# Mutating a minibinder against precorrin-4 C(11)-methyltransferase

The target is a bacterial precorrin-4 C(11)-methyltransferase.

Target sequence: MKKIYLVGAGPGDPELLTLKAKRLLEEADLIVYAGSLIPEEMLRETKAQKVDSAKLSLPEIVDILAQGAEEGKLVVRLHSGDPSLYGAIAEEMEELAARGVACEVVPGVSSFLAGAAALGCELTYPEVSQTVILTRAAGRTPVPEKEDLERLASHQATMVLFLSASLIEKAVEKLLRGGYPPETPAACVYRVGWPEQKIIRTTLKRLALEVKEAGIKKQALIFVGKALSPPQKKRSKLYDPSFSHAHRRAKKRGAPAQ

Starting binder sequence: DRLDRYLRGLSPEEQRLVREAMEYARRHGKLYAAYRYGRDLVREALREGKVRRKGLIKIYRAYLYAAKEYMERTGLRDEEEEERREREEQV

Structure prediction before any mutation:
């Protein structure tokens, strides 16, 4: 059966290519890639015919891939990050299968993992969050009702938003309504692994303002959760005036819901 | 006429499949949806033995070229495909 490779390129840094991805790029006869998402440097040492898919329709992309496979070429369809996360590979694979062309998926380092590394944080942190929610804001592409950001926010887990920088105001509004405190740590990581990488670290209530002031509308991940700034053992002042009155107060402040 | 150029080399049944998908595109104004409809027609024809697996790439290429010529001639745009491309640029 004719075959192509659906290969994860990782984030912008070529040193984050897997060994298998690097070998396939070096051996390929044809590479089809989204030019705005793949640094030119990543493809510098290949002898392959390179086709930028940015202005091609899905059927056009599939036709090029299928024709290359029919001709016996080593064909690579290159996706940024990892193909399984918001890469639309299911439709590409279905269209290729309809033409009798099989796919092998090669994983890549997802941008959210590179983002966590750039932030220097642990996304799962004991007693803060054992869950990481990878999701997106609803835009022109709807999300299932049960996965609406307001509902997901009730868990107050570590959350990573893909495809949401242009929708940041509505996203923050829904997260706040869903129960995240306004002071919840938040970050925006723009073009992780690229020379233009930019990091905003702030709180959920300020996030939309800072993202918009930075002019970031795409190619950015949004991180939310206490795990971004976990509790410190460093002692604060013994008493806060607002905290010092001798009332029998509500439960301990360490509760996850805070 | 221009469609006939892309249909050369196809069997009468294969040509019929392409023409039917293009008629769907004309009625609904959406290339991507018409392409999916044509895919369903081809799957059924394959199960019924009316087309062969070796001819699949050629049939789908005929769909593609016919649809592109139609869009160029009419100015019709495929909003679903435009949304797909925009979505991919946001990651």
């Amino acid at each position: 059966m004719k075959k192509i490779y659906l290969v994860g390129a990782g984030p912008g840094d070529p040193e984050l290519l897997t060994l298998k991805a690097k070998r396939l790029l070096e051996e390929a006869d044809l590479i089809v890639y989204a030019g705005s998402l793949i640094p030119e440097e990543m493809l510098r040492e290949t002898k392959a015919q390179k086709v930028d898919s940015a202005k091609l329709s899905l059927p056009e992309i599939v036709d090029i891939l299928a024709q290359g496979a029919e001709e016996g070429k080593l064909v690579v369809r290159l996706h940024s990050g990892d193909p399984s996360l918001y890469g639309a590979i299911a439709e590409e694979m279905e269209e290729l299968a309809a033409r009798g062309v099989a796919c092998e998926v090669v994983p890549g380092v997802s941008s959210f993992l590179a983002g966590a590394a750039a932030l220097g944080c642990e996304l799962t942190y004991p007693e803060v969050s054992q869950t990481v929610i990878l999701t997106r804001a609803a835009g022109r592409t709807p999300v299932p009702e049960k996965e609406d950001l307001e509902r997901l926010a009730s868990h107050q887990a570590t959350m990573v938003l893909f495809l949401s920088a242009s929708l940041i105001e509505k996203a923050v509004e829904k997260l706040l309504r869903g129960g995240y405190p306004p002071e919840t740590p938040a970050a925006c990581v723009y073009r992780v692994g690229w020379p233009e990488q930019k990091i905003i670290r702030t709180t959920l209530k300020r996030l939309a303002l800072e993202v918009k002031e930075a002019g970031i509308k795409k190619q950015a991940l949004i991180f939310v959760g206490k795990a971004l700034s976990p509790p410190q053992k460093k002692r604060s002042k013994l008493y806060d005036p607002s905290f010092s009155h001798a009332h029998r107060r509500a439960k301990k402040r360490g509760a996850p819901a805070q | 006429d221009r469609l006939d150029r892309y249909l050369r080399g196809l069997s009468p049944e294969e040509q019929r499949l392409v023409r039917e998908a293009m008629e769907y595109a004309r009625r609904h104004g959406k290339l991507y949806a018409a392409y999916r409809y044509g895919r369903d027609l081809v799957r059924e024809a394959l199960r019924e033995g009316k087309v062969r697996r070796k001819g699949l790439i050629k049939i789908y290429r005929a769909y593609l070229y016919a649809a592109k010529e139609y869009m160029e001639r009419t100015g019709l745009r495929d909003e679903e495909e435009e949304e797909r491309r925009e979505r991919e640029e946001q990651v």

Nothing here is measured experimentally; all structures and binding effects are computational predictions.

## Step 1: Y60->E + E83->Q + R85->L

With Y60->E + E83->Q + R85->L in place, the binder is predicted to bind far worse, so the starting design remains the incumbent. In that design, Y60 of binder helix 4 rests against target A98 and R99. In helix 5, R85 touches target K55, while E83 has no stable partner. The variant cannot be placed reliably on the target. Trading an interface ring for a carboxylate is a plausible cause, though the three mutations cannot be separated.

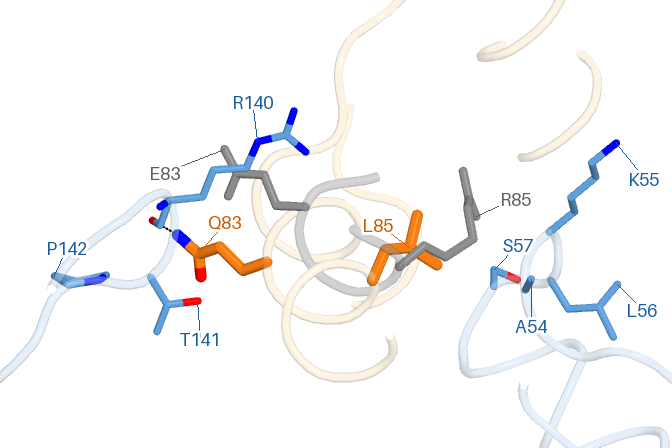
R85->L and E83->Q near target K55, R140 and T141, with old side chains gray, new ones orange and target residues blue. Here and below, any dashes link polar atoms that lie close in one sampled model; the text counts only contacts that most of the models share.

## Step 2: Y32->R + V91->K

Y32->R + V91->K yields a binder expected to grip the target more firmly, and it becomes the incumbent. In binder helix 3, Y32 lies against target L58 and P59 and hydrogen-bonds to target E91. Arginine gives up P59 but turns that hydrogen bond into a salt bridge. At the binder's C-terminus, lysine keeps valine's contact with target L163 and also reaches L37, probably through its long hydrocarbon stem. Either mutation could supply the gain.

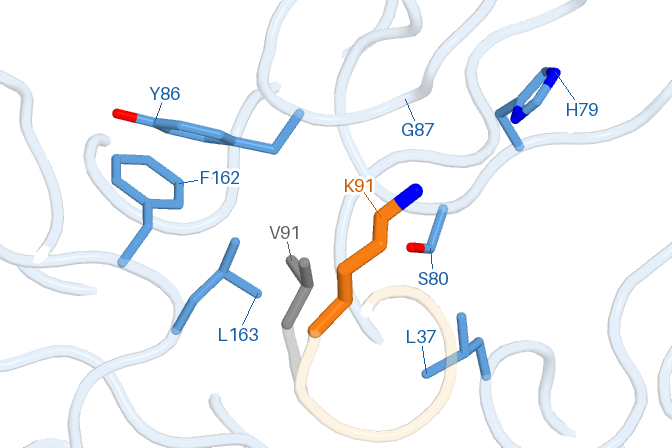
V91->K beside target L37, Y86 and L163.

## Step 3: R36->W + Q90->E

The R36->W + Q90->E variant shows sharply reduced predicted binding and is discarded. In the incumbent, R36 of helix 3 only grazes target E91, and Q90 of helix 5 shares a backbone-to-backbone hydrogen bond with target Q219. No dependable bound arrangement emerges for the variant. The old contacts do little to explain so large a loss, although the added bulk or the more negative charge may contribute.

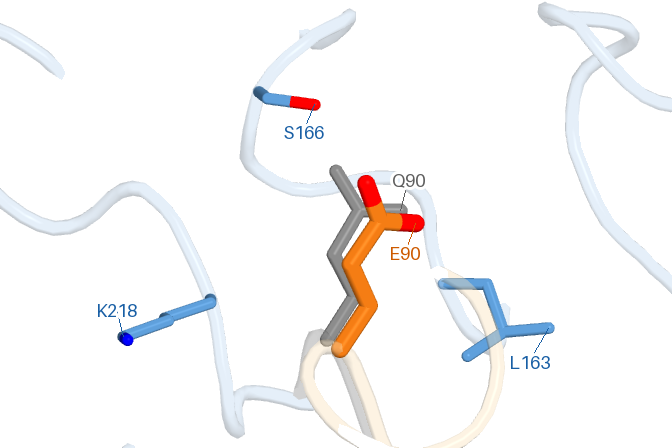
Q90->E near target L163, S166 and K218.

## Step 4: R36->Q + Y60->A

Computed affinity after R36->Q + Y60->A stands far below that of the incumbent, which is retained. Again the binder finds no convincing position. Glutamine removes a positive charge near target E91, and alanine removes the ring that covers target A98 and R99. Together with step 1, this suggests that binder position 60 needs a large packing surface, but neither step tests it alone.

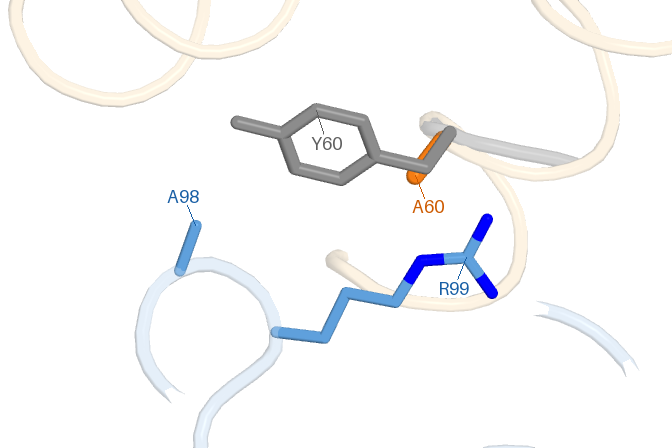
Y60->A opposite target A98 and R99.

## Step 5: L56->M + E81->V

L56->M + E81->V is predicted to render the binder much less potent at binding, and both mutations are dropped. Binder L56, in helix 4, leans on target R99. Binder E81, in helix 5, touches target S57 and L58 and hydrogen-bonds to the L58 backbone. Valine's side chain cannot form that bond, and methionine is more flexible than leucine. With the variant's placement uncertain, either explanation remains possible.

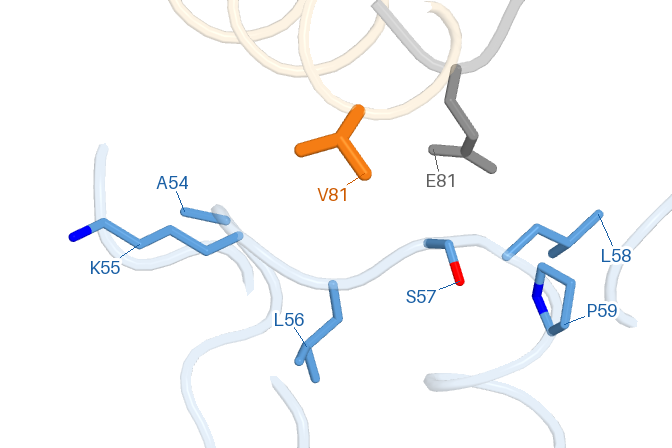
E81->V alongside target residues A54 to P59.

## Step 6: R39->K

With R39->K in place, the binder is modelled as binding worse, so arginine stays. R39, in binder helix 3, forms salt bridges with target E94 and E95 and also presses against E94 and A98. Lysine preserves both bridges but loses the packing. This single mutation suggests that charge is only part of the requirement: arginine's broad, flat guanidinium group seems to fit the target helix better than a small ammonium group.

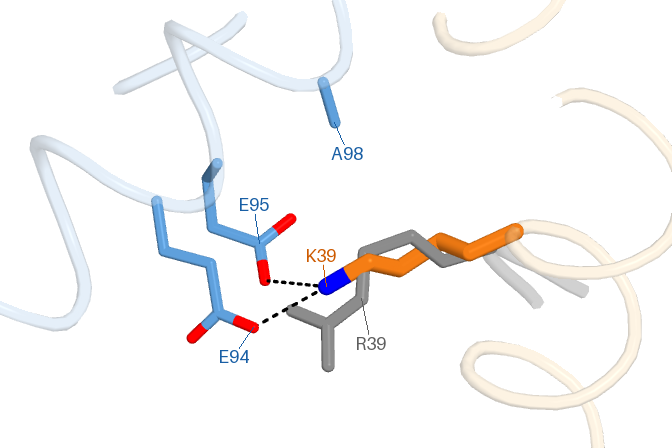
R39->K facing target E94, E95 and A98.

## Step 7: R32->F + L64->M + E86->G

R32->F + L64->M + E86->G yields a binder predicted to hold the target much less firmly, and the incumbent stands. Phenylalanine touches target P59 but gives up arginine's L58 contact and E91 salt bridge. Methionine meets the same target residues as leucine: P59, E60 and D63. Glycine abolishes the bridge from binder helix 5 to target R140 and may loosen that helix. The lost charge pairs are the likeliest explanation.

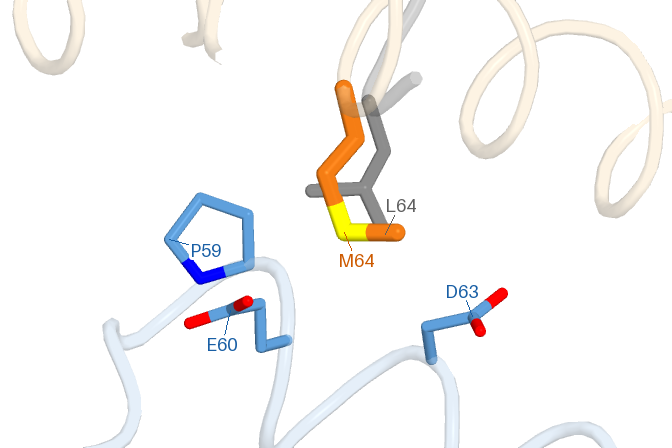
L64->M against target P59, E60 and D63.

## Step 8: P12->S + I57->R

The P12->S + I57->R variant shows greatly reduced binding in the prediction and is set aside. Position 12, in binder helix 2, makes no lasting target contact as either residue. I57, in helix 4, sits against target A66 and E70, whereas arginine leaves both and hydrogen-bonds to Q67. Nearby, binder L56 loses target R99 and binder Y60 loses target A98. One new polar bond apparently cannot replace this packing.

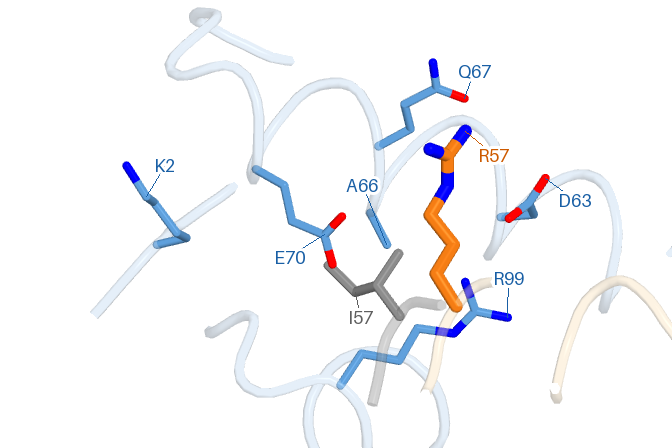
I57->R near target A66, Q67 and E70.

## Step 9: R43->Q + E81->I + E89->Q

Predicted affinity after R43->Q + E81->I + E89->Q stands below that of the incumbent, and none is kept. In binder helix 3, glutamine gives the previously unengaged position 43 a hydrogen bond to the backbone of target A98. Binder Q89, like E89, only brushes the target. Isoleucine lies along target K55, L56 and S57 without glutamate's bond to the L58 backbone, and binder E83 loses its hydrogen bonds to target T141. Helix 5 may have shifted unfavorably.

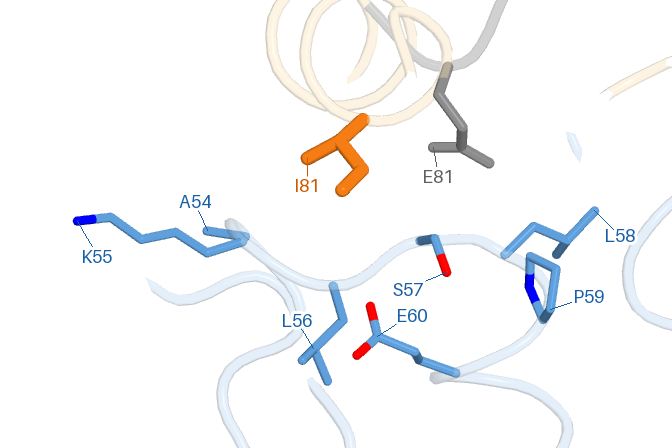
E81->I beside target K55, L56, S57 and L58.

## Step 10: L56->M + R61->Y

L56->M + R61->Y is expected to make the binder far less potent at binding, leaving the incumbent unchanged. R61, in binder helix 4, forms a salt bridge with target D63 and a hydrogen bond with Q67; tyrosine lacks the charge for that bridge. The variant settles into no reliable pose. Because step 5 also includes L56->M and ends the same way, the methionine facing target R99 is equally suspect.

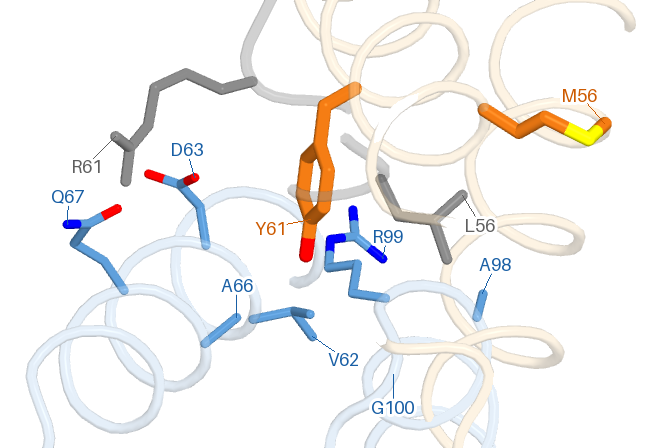
R61->Y and L56->M laid onto the earlier design's pose, near target D63, Q67 and R99.

## Step 11: E81->D

With E81->D in place, the binder is predicted to bind better and becomes the new incumbent. Aspartate keeps the contact with target S57 and the hydrogen bond to the L58 backbone, but no longer packs against L58. Binder E83 also loses its hold on target R140 and T141, so the contacts do not explain the gain. Possibly the shorter carboxylate makes the same backbone bond at a smaller cost in flexibility.

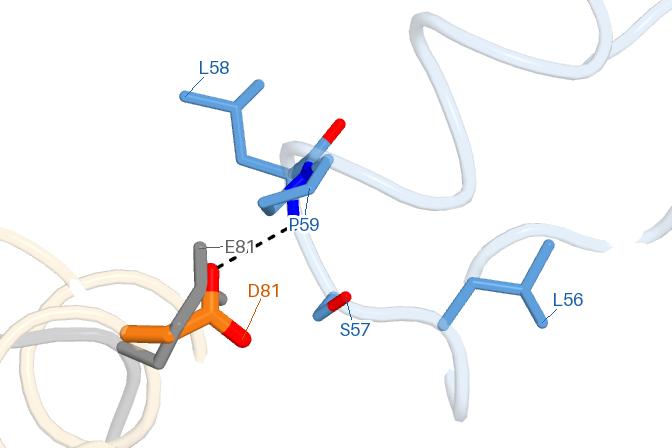
E81->D beside target S57 and L58.

## Step 12: L31->I + Y60->F + A67->V

L31->I + Y60->F + A67->V yields a binder computed to grip more firmly, and all three are carried forward. Binder positions 31 and 67, in helices 3 and 4, have no persistent target contact before or after. Phenylalanine covers target A98 and R99 as tyrosine does, so the hydroxyl appears dispensable. Elsewhere, binder R43 gains a salt bridge with target E94. Subtle repacking of the binder may help, but no one mutation can be credited.

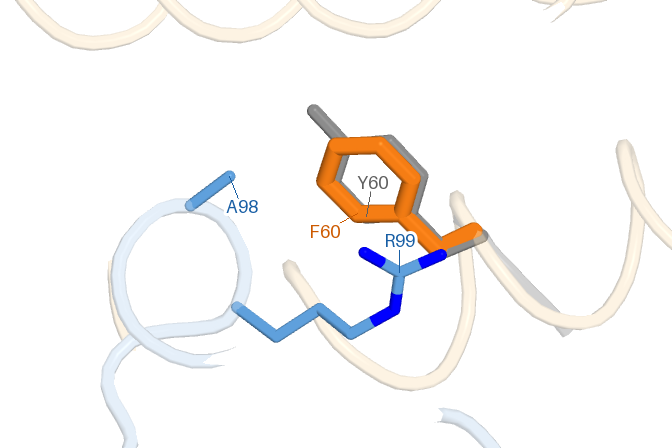
Y60->F against target A98 and R99.

## Step 13: R32->Y + D81->E + K91->V

The R32->Y + D81->E + K91->V variant, which restores three starting residues, shows much weaker predicted binding and is not adopted. Tyrosine keeps target L58 but loses the salt bridge to target E91, as does neighboring binder R36. Glutamate makes the same contacts as aspartate. Valine touches target Q219 instead of lysine's partners L37, Y86 and L163. The result supports the mutations of steps 2 and 11 as a group.

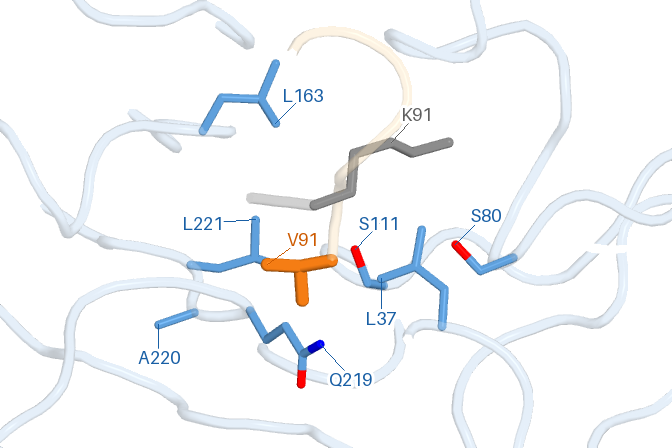
K91->V near target L37, L163 and Q219.

## Step 14: R39->E + R43->H + Q90->S

Modelled affinity after R39->E + R43->H + Q90->S falls below that of the incumbent, which stays. Glutamate finds target R99 but forfeits the bridges to E94 and E95 and puts a like charge beside E95. Histidine trades another E94 bridge for a hydrogen bond to the target's A98 backbone. Serine barely reaches target L163 and K218 and loses glutamine's hydrogen bond to S166. Both poorer charge matching and reduced reach probably matter.

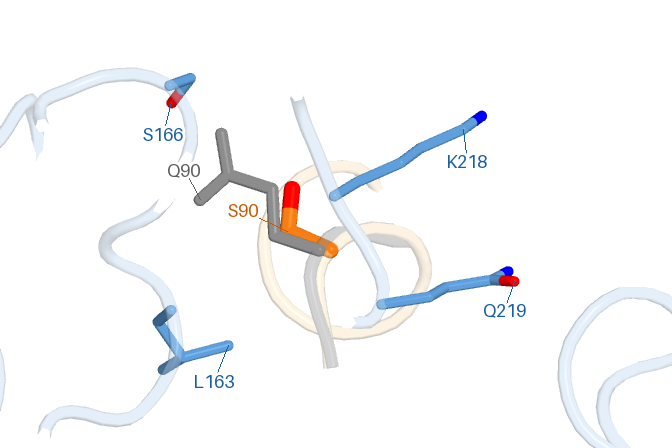
Q90->S near target L163, S166, K218 and Q219.

## Step 15: R84->Y + E86->D

R84->Y + E86->D is predicted to leave the binder less potent at binding, and neither is retained. Locally, these helix 5 mutations look harmless. Tyrosine loses a hydrogen bond to the target's L56 backbone, but relieves a like-charge approach to R77 and hydrogen-bonds to target R77 and E92. Aspartate keeps the bridge to target R140. However, binder R32 and R36 lose their bridges to target E91, and R43 its bridge to E94, which may outweigh the local gains.

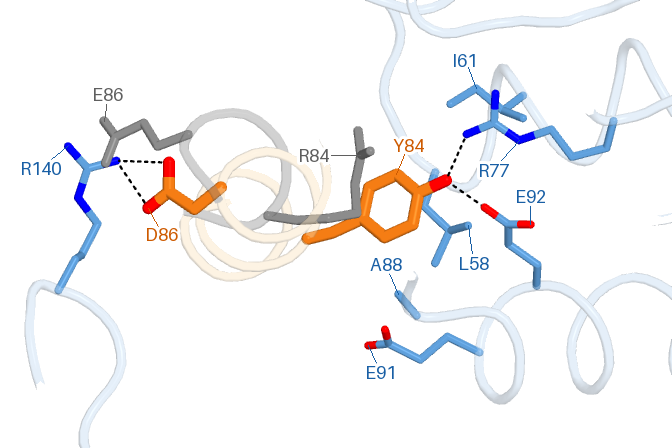
R84->Y and E86->D among target L58, R77, E92 and R140.

## Step 16: D81->K + E83->A

With D81->K + E83->A in place, the binder is expected to bind far worse, so the incumbent holds. Lysine hydrogen-bonds to the backbone of target K55 instead of L58. Alanine loses the contacts with target R140 and T141 that E83 has by now regained. Since step 11 improves despite losing those same contacts, the charge reversal at binder position 81 is the stronger suspect, though it is not tested alone.

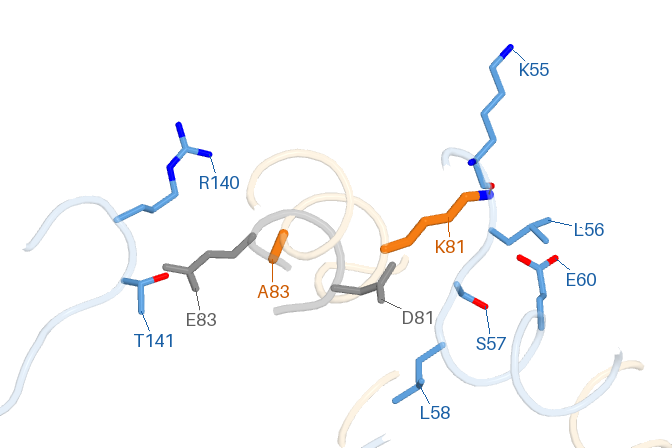
D81->K and E83->A near target K55, L58, R140 and T141.

## The final design and what the target wants

The best design is the incumbent from step 12, predicted to bind far better than the start, with a confidently modelled interface. It carries L31->I + Y32->R + Y60->F + A67->V + E81->D + V91->K.

Final binder sequence: DRLDRYLRGLSPEEQRLVREAMEYARRHGKIRAAYRYGRDLVREALREGKVRRKGLIKIFRAYLYAVKEYMERTGLRDEEDEERREREEQK

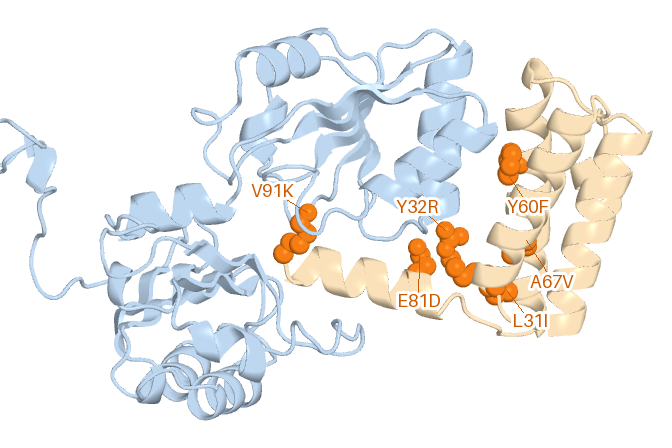
The final complex, with the target pale blue, the binder pale orange and side chains that differ from the start as orange spheres.

On binder helix 3, the predictions favor arginines at 32, 36, 39 and 43, facing the target's acidic E91, E94 and E95. At 39, even lysine falls short.

On binder helix 4, they favor hydrophobic packing with charged support: L56 and an aromatic ring at 60 against the target's A98 and R99 patch, I57 against A66 and E70, and L64 against P59. Binder R61 and K68 pair with target D63 and E60.

On binder helix 5 and the tail, they favor a short carboxylate at 81 for the target's L58 backbone and an acid at 86 for target R140. The long side chains of binder Q90 and K91 reach target L163.

The predictions argue against replacing the helix 3 arginines, putting small or charged residues at binder position 60, arginine at 57 or methionine at 56, and placing hydrophobic or positive residues at 81. These cautions mostly come from combined mutations, so the preferences for R39 and D81, each tested alone, are the best supported.